A glutamate juts from a helix of bacterial Cas2, the CRISPR-associated endoribonuclease that is our target, on a surface it shares with leucines, lysines and other acidic residues. Facing it is a nanobody of 117 residues.

Target sequence: MDIVVAYDVISNKRRRKISAELEKIGVRINKSVFLCPDAKLSVDEIYDLLKKLCTHKDSIYIFPLCKSCAEKSLYLQHVNKTKRKKKTEFV

Starting nanobody: QWQLVESGGGLVQAGGSLRLSCTASGFTSPIVVMGWYRQTAGNEREWVAFILDDGTELYADSVKGRFTISRDNAKNTVYLQMNSLKPEDTAVYYCAARDESSSRYSWGQGTPVTVSS

Predicted starting complex, target first:
Amino acid sequence: MDIVVAYDVISNKRRRKISAELEKIGVRINKSVFLCPDAKLSVDEIYDLLKKLCTHKDSIYIFPLCKSCAEKSLYLQHVNKTKRKKKTEFV
Amino acid sequence: QWQLVESGGGLVQAGGSLRLSCTASGFTSPIVVMGWYRQTAGNEREWVAFILDDGTELYADSVKGRFTISRDNAKNTVYLQMNSLKPEDTAVYYCAARDESSSRYSWGQGTPVTVSS
């Protein structure tokens, strides 16, 4: 089962802490979105990991994706003809 | 039936160290997550640390640099080395474990830790 985590966190300090924890268990797929492919942690465990890093002003969503839902999911990216492996660091 | 047995709690002075251990038995599939929670009177259980079957370690901010989690996969045992203990670390410490087939933790009965000033 895959897990998607999306966040909107006001504080740069809290955002850096949240992204650092998520990088240990998943990969960044957008500015404020991580994918945990074949996730080892459950949604409840990811919740516990993140809940003390955010405040009531922050928004964090944790979506479980079953295998069939993950297979139906689409990725759209505009890619230049001169391709490089893209790794973008977001804060 | 699943069992988690904690040990290593007790009374220690501030600045001291304790090592907790927890052995899991009765699981029918590999244990993916082992970890520790703690609870003070009148409060909800607080996450302390996780260790995954691939060796990934995750820590609550309040214990980073002072606590070290480790596991022995052959024994299904998790350890929590607690150094530089503070009175704020006083709690009942609960072992938790989850296998691949479960969405819920199995919990130990808890081991009390008291840190005196």

Every structure and binding effect here is predicted by computation, and none is measured. Numbering runs sequentially along each chain and follows no antibody scheme. That glutamate is target Glu45, and all mutations are in the binder.

## Design 1: p.Asp53Gly

Q: Does p.Asp53Gly weaken the interaction between binder and target?

A: Yes, the predicted interaction weakens. Asp53, in the binder's CDR2 loop, forms a salt bridge with target Lys40. Glycine makes no steady contact, and binder Val32 and Asp54 also lose touch with that lysine, so the charge pair probably steadies its neighbours. Asp53 stays.

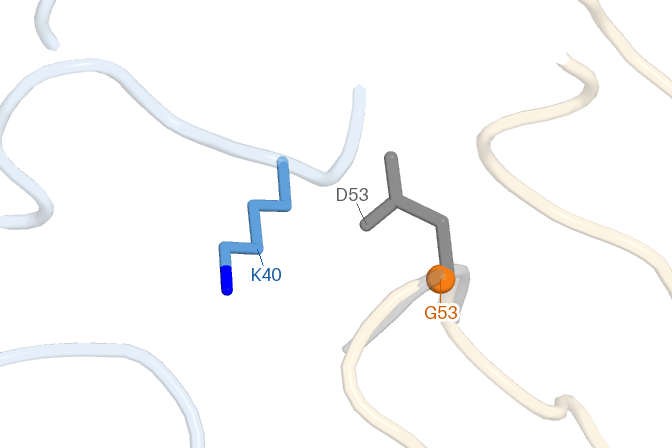
The p.Asp53Gly site near target Lys40, with the old side chain gray, the new residue orange and the target blue. Here and below, any dashes link polar atoms that lie close in one sampled model; only those that persist from model to model count as bonds in the text.

## Design 2: p.Val33Lys

Q: What happens to binding when the binder carries p.Val33Lys?

A: Predicted binding deteriorates sharply. Val33, in CDR1, rests against target Leu41 and Glu45, whereas the lysine variant finds no reliable placement. Despite the acid nearby, a long charged chain may not fit here. We keep valine.

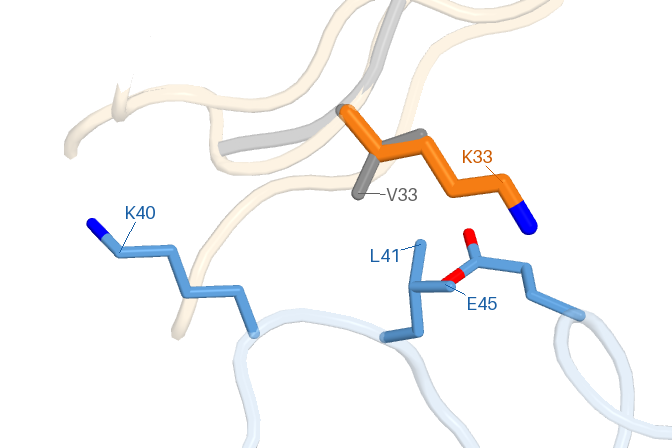
The p.Val33Lys variant laid onto the earlier pose, beside target Lys40, Leu41 and Glu45.

## Design 3: p.Leu58Ile

Q: Can I order p.Leu58Ile without worrying about losing binding?

A: No, binding is expected to drop steeply. Leu58, in CDR2, lies against target Lys24, Ile25 and Leu49. With isoleucine, no convincing complex emerges, perhaps because its branch sits awkwardly close to the backbone. The starting design stands.

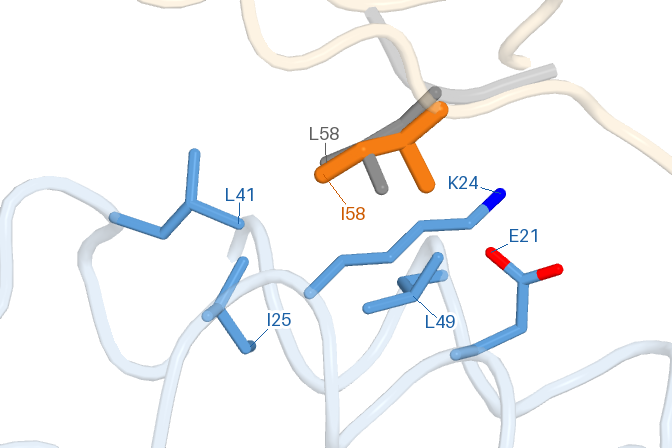
The p.Leu58Ile site with target Lys24, Ile25 and Leu49.

## Design 4: p.Tyr105Arg

Q: Is p.Tyr105Arg expected to enhance or reduce affinity?

A: It is expected to enhance it greatly. Tyr105, in CDR3, touches and hydrogen-bonds to target Glu45. Arginine instead forms a salt bridge with target Asp48, and a positive charge plausibly suits this acidic helix. Binder Phe50 also gains contact with target Leu41, and binder Arg98 with target Ser42, although binder Asp61 nears the like-charged target Glu21. This becomes the best design so far.

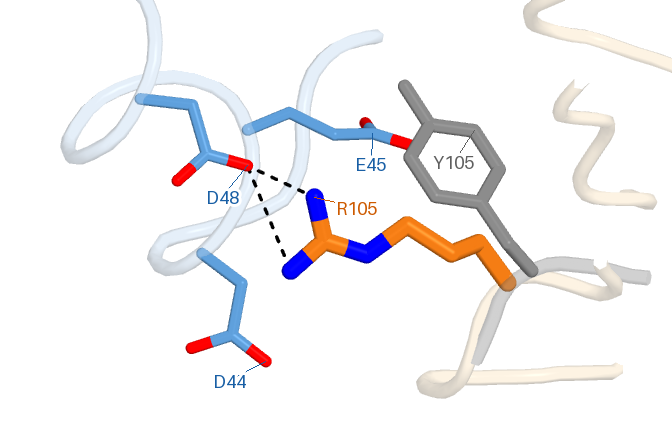
The p.Tyr105Arg site with target Asp44, Glu45 and Asp48.

## Design 5: p.Leu58Phe

Q: Does adding p.Leu58Phe weaken the interaction?

A: No, the modelled interaction tightens. Phenylalanine keeps leucine's partners and also reaches target Leu41, suggesting that the ring fills this hydrophobic patch better. Binder Thr56 now leans on target Lys24, and the backbone of binder Glu57 hydrogen-bonds to that lysine. Some contacts lapse, including that of binder Phe50 with target Leu41. The best design so far now carries Arg105 and Phe58.

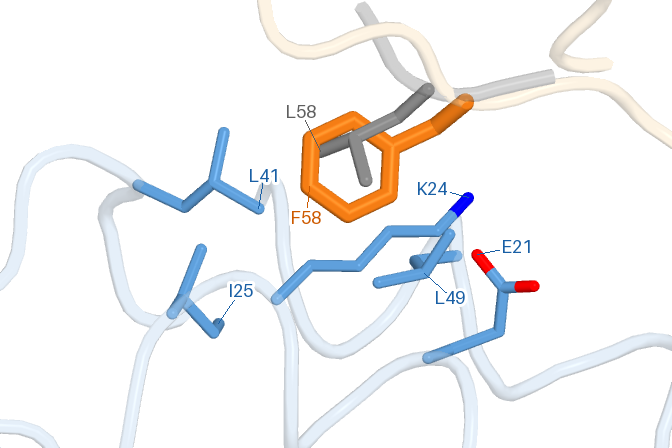
The p.Leu58Phe site with target Lys24, Ile25, Leu41 and Leu49.

## Design 6: p.Phe58Ser

Q: What happens to binding with p.Phe58Ser?

A: It is predicted to deteriorate. Serine hydrogen-bonds to target Glu21 and Lys24 but gives up the ring's packing, and binder Tyr37 loses its hydrogen bond to target Asp48. The new polar contacts apparently cannot repay those losses. Phe58 stays.

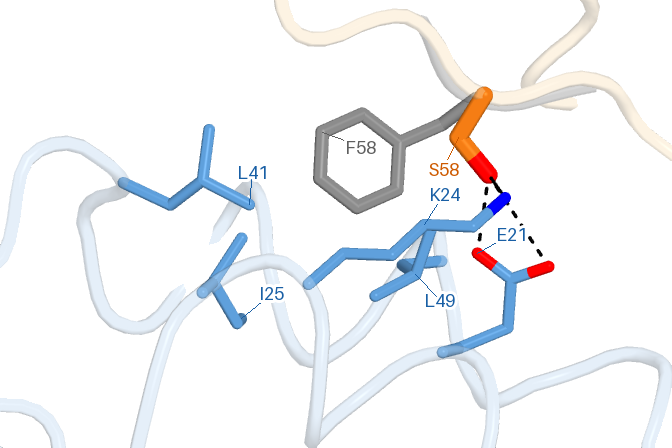
The p.Phe58Ser site with target Glu21, Lys24 and Leu49.

## Design 7: p.Phe58Val

Q: Can I order p.Phe58Val without risking binding?

A: No, a large drop is predicted. Of the ring's partners, valine reaches only target Leu49, and binder Thr56 and Glu57 let go of target Lys24. This short, branched chain seems unable to span the patch, so we set it aside.

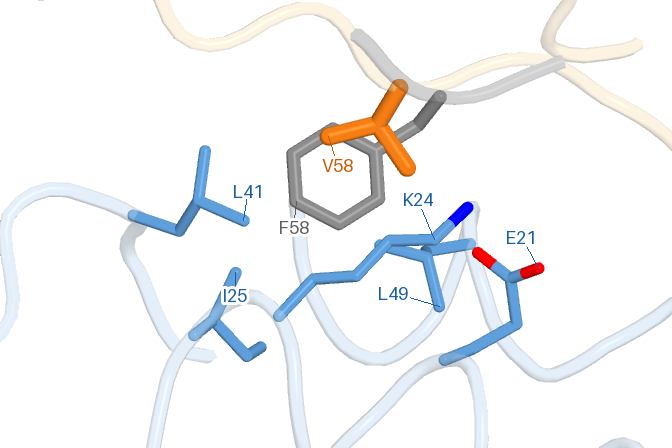
The p.Phe58Val site with target Lys24, Ile25 and Leu49.

## Design 8: p.Glu57Arg

Q: Is p.Glu57Arg expected to be affinity-enhancing or affinity-reducing?

A: It is expected to be neither. This CDR2 position hydrogen-bonds to target Lys24 through its backbone both before and after, which probably explains why reversing the charge matters so little. We retain Glu57.

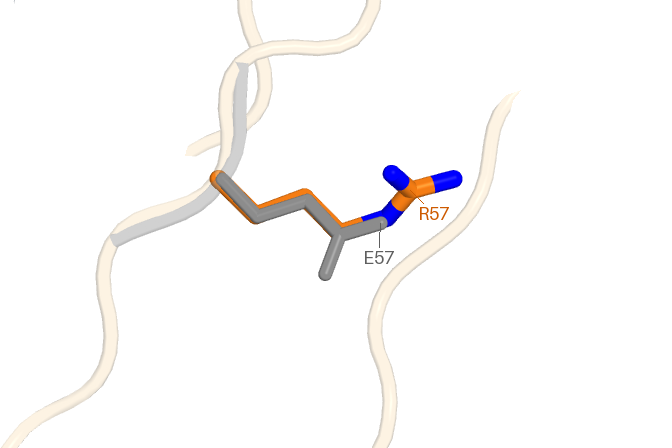
The p.Glu57Arg site, with no target residue close enough to be drawn.

## Design 9: p.Arg105Lys

Q: Does p.Arg105Lys weaken the interaction?

A: No, the computed interaction is essentially unaffected. Lysine preserves the salt bridge with target Asp48, suggesting that charge matters more here than the shape of the charged group. Arg105 carries forward.

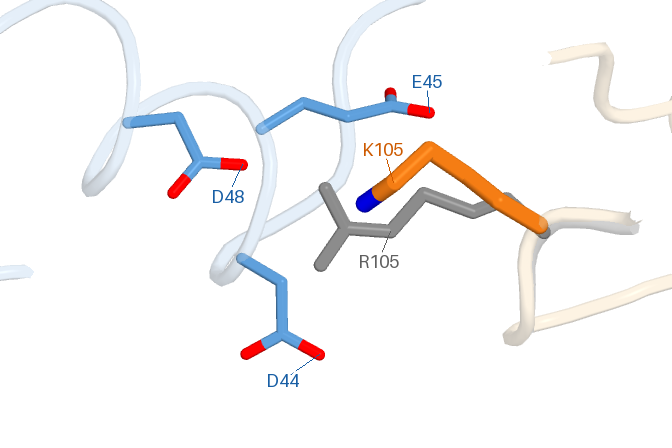
The p.Arg105Lys site with target Asp44, Glu45 and Asp48.

## Design 10: p.Val33Tyr

Q: What happens when the binder carries p.Val33Tyr?

A: Predicted binding deteriorates badly. Like valine, tyrosine touches target Leu41 and Glu45, but its neighbours rearrange. Binder Phe58 loses target Leu41, and binder Phe50 trades target Glu45 for Leu41 and Leu49. Crowding would explain both this and the lysine result. Val33 remains.

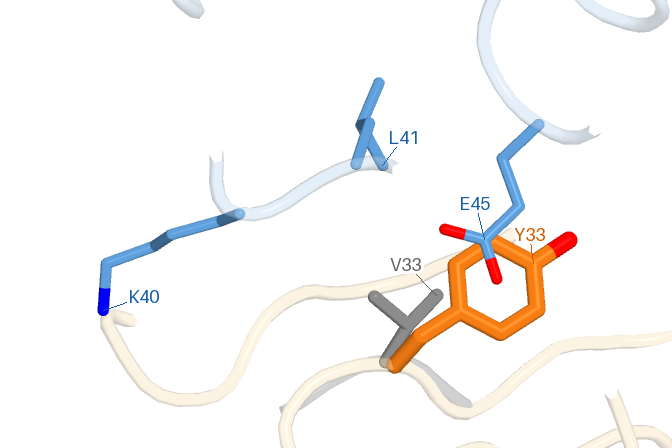
The p.Val33Tyr site with target Lys40, Leu41 and Glu45.

## Design 11: p.Phe58Met

Q: Can I order p.Phe58Met and count on keeping binding?

A: No, binding is expected to drop. Methionine covers target Lys24, Ile25 and Leu49 and adds Glu21, but misses Leu41. Binder Thr56 and Glu57 again release target Lys24. A flexible chain may brace the loop less well than the ring, which we keep.

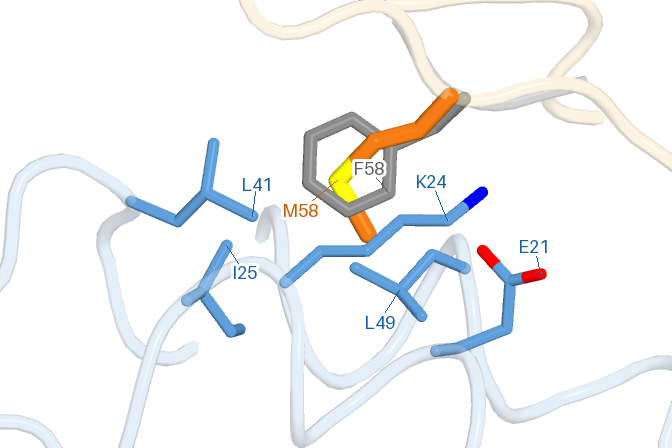
The p.Phe58Met site with target Glu21, Lys24, Ile25 and Leu49.

## Design 12: p.Phe58Ile

Q: Should we expect p.Phe58Ile to enhance or reduce affinity?

A: We expect a large reduction. Isoleucine retains only target Leu49, and the neighbouring contacts with target Lys24 disappear. This echoes valine and the earlier isoleucine, suggesting that branching next to the backbone suits this position poorly. Phe58 stays.

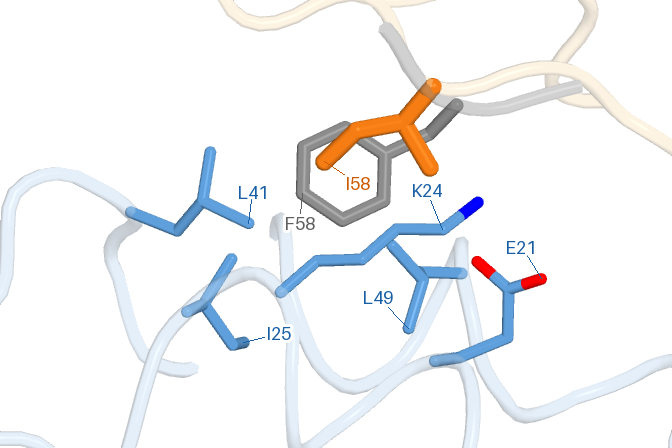
The p.Phe58Ile site with target Lys24, Leu41 and Leu49.

## Design 13: p.Thr56Asp

Q: Does p.Thr56Asp weaken the interaction?

A: Yes, it is predicted to. Thr56, in CDR2, rests on target Lys24, yet aspartate makes no lasting contact despite its complementary charge. Binder Glu57 loses its backbone hydrogen bond too, and binder Phe58 loses target Leu41. Threonine may help seat the loop, and we keep it.

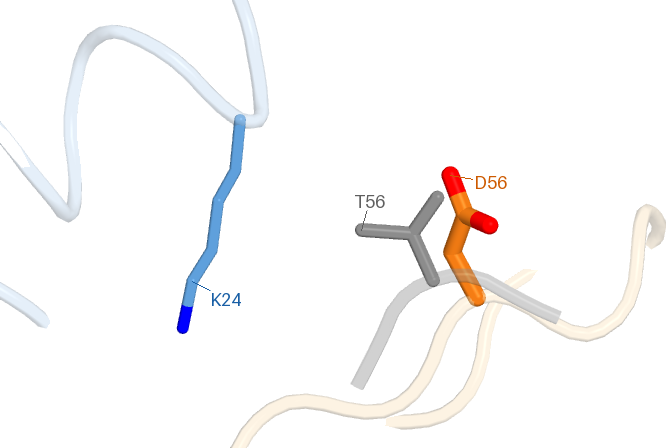
The p.Thr56Asp site with target Lys24.

## Design 14: p.Arg98Leu

Q: What becomes of binding with p.Arg98Leu?

A: Modelled binding deteriorates severely. Arg98, in CDR3, hydrogen-bonds to the backbone of target Lys40, lies against target Ser42 and Glu45, and forms a salt bridge with that glutamate. Leucine can supply neither polar interaction, and the variant has no dependable bound arrangement. Arg98 looks like an anchor and stays.

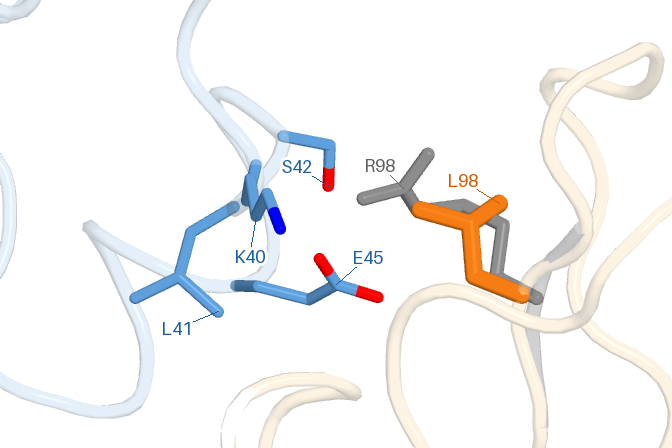
The p.Arg98Leu variant laid onto the earlier pose, beside target Lys40, Ser42 and Glu45.

## Design 15: p.Phe58Tyr

Q: Can I order p.Phe58Tyr without worrying about binding?

A: No, predicted binding falls steeply. Tyrosine touches the same target residues as phenylalanine, but binder Thr56 and Glu57 lose target Lys24, and binder Lys64 comes near that like charge. The hydroxyl may be hard to accommodate, though the contacts hardly explain so large a loss. We keep phenylalanine.

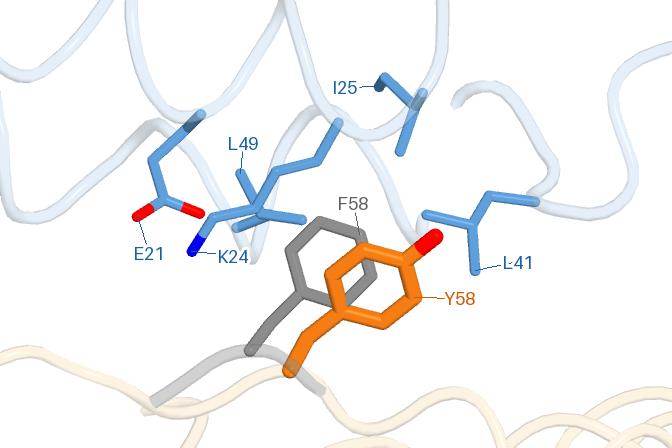
The p.Phe58Tyr site with target Lys24, Ile25, Leu41 and Leu49.

## Design 16: p.Arg105Gly

Q: Is p.Arg105Gly expected to be affinity-enhancing or affinity-reducing?

A: It is expected to be strongly reducing. The salt bridge with target Asp48 vanishes, and glycine offers nothing in return. No other contact changes, which points to the charge pair itself. Arg105 stays.

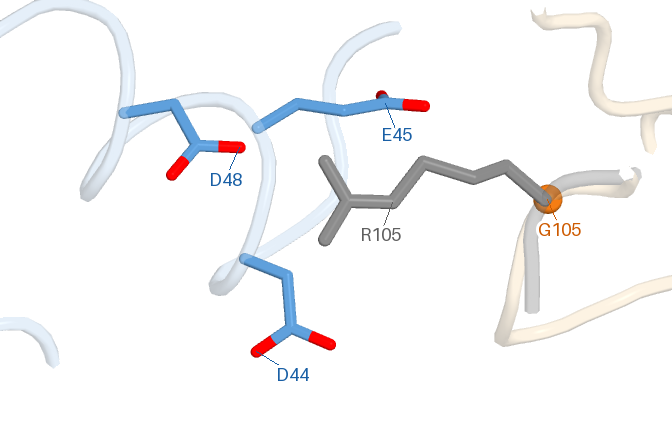
The p.Arg105Gly site with target Asp44, Glu45 and Asp48.

## Design 17: p.Phe50Tyr

Q: Does p.Phe50Tyr weaken the interaction?

A: No, the predicted interaction is about the same. Phe50, in CDR2, touches target Glu45. Tyrosine adds a hydrogen bond to that residue's backbone and reaches target Leu41 and Leu49. The cost of stripping water from the hydroxyl may cancel these gains. Phe50 is retained.

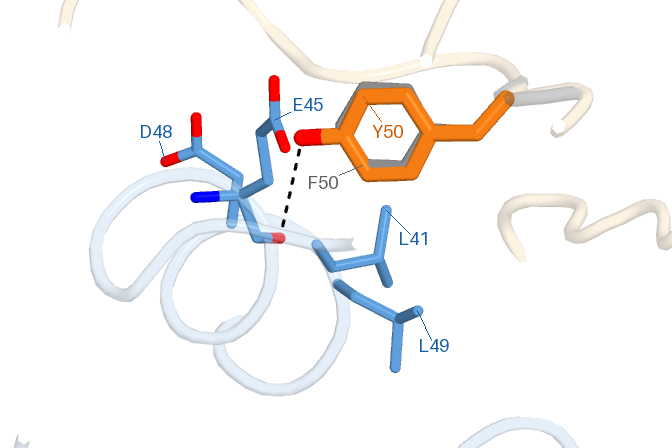
The p.Phe50Tyr site with target Leu41, Glu45 and Leu49.

## Design 18: p.Leu52Phe

Q: What happens to binding when the binder carries p.Leu52Phe?

A: It is predicted to deteriorate greatly. Either side chain at this CDR2 position meets target Lys40 and Leu41. With the ring, however, binder Val33 loses target Leu41 and Glu45, and binder Thr56 loses target Lys24. The extra bulk probably pushes its neighbours away. Leu52 stays.

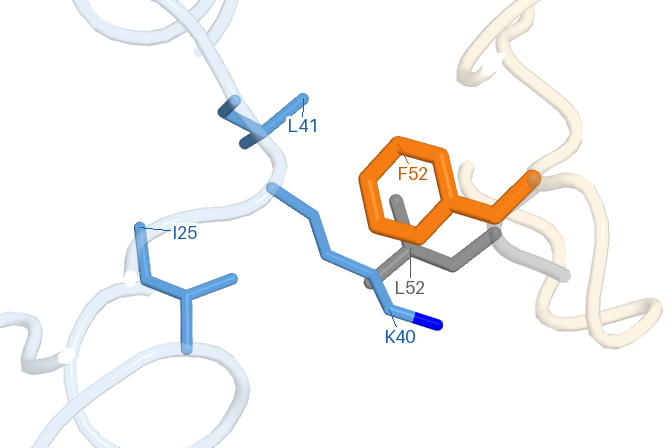
The p.Leu52Phe site with target Ile25, Lys40 and Leu41.

## What Cas2 asks of a binder

The best design overall is p.Leu58Phe/p.Tyr105Arg, which has a confidently modelled interface and is predicted to bind far better than the start.

Final sequence: QWQLVESGGGLVQAGGSLRLSCTASGFTSPIVVMGWYRQTAGNEREWVAFILDDGTEFYADSVKGRFTISRDNAKNTVYLQMNSLKPEDTAVYYCAARDESSSRRSWGQGTPVTVSS

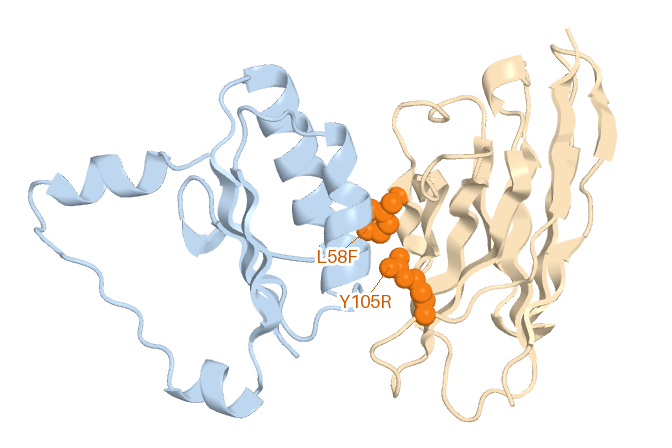
The final complex, with the target pale blue, the binder pale orange and binder Phe58 and Arg105 as orange spheres.

The predictions favor positive CDR3 side chains against the acidic helix: Arg98 for target Glu45, and arginine or lysine at binder position 105 for target Asp48. Over target Ile25, Leu41 and Leu49 they favor binder Phe58, with binder Thr56 and the backbone of position 57 holding target Lys24. Around target Lys40 and Leu41 they prefer the binder's modestly sized Val33 and Leu52 and its acidic Asp53.

On the binder, they tolerate arginine at 57 and tyrosine at 50. They argue against extra bulk at 33 or 52, against removing the charge at 53, 98 or 105, and against aspartate at 56. At 58, leucine, methionine and serine fall short of phenylalanine, while valine, isoleucine and tyrosine carry the heaviest predicted cost.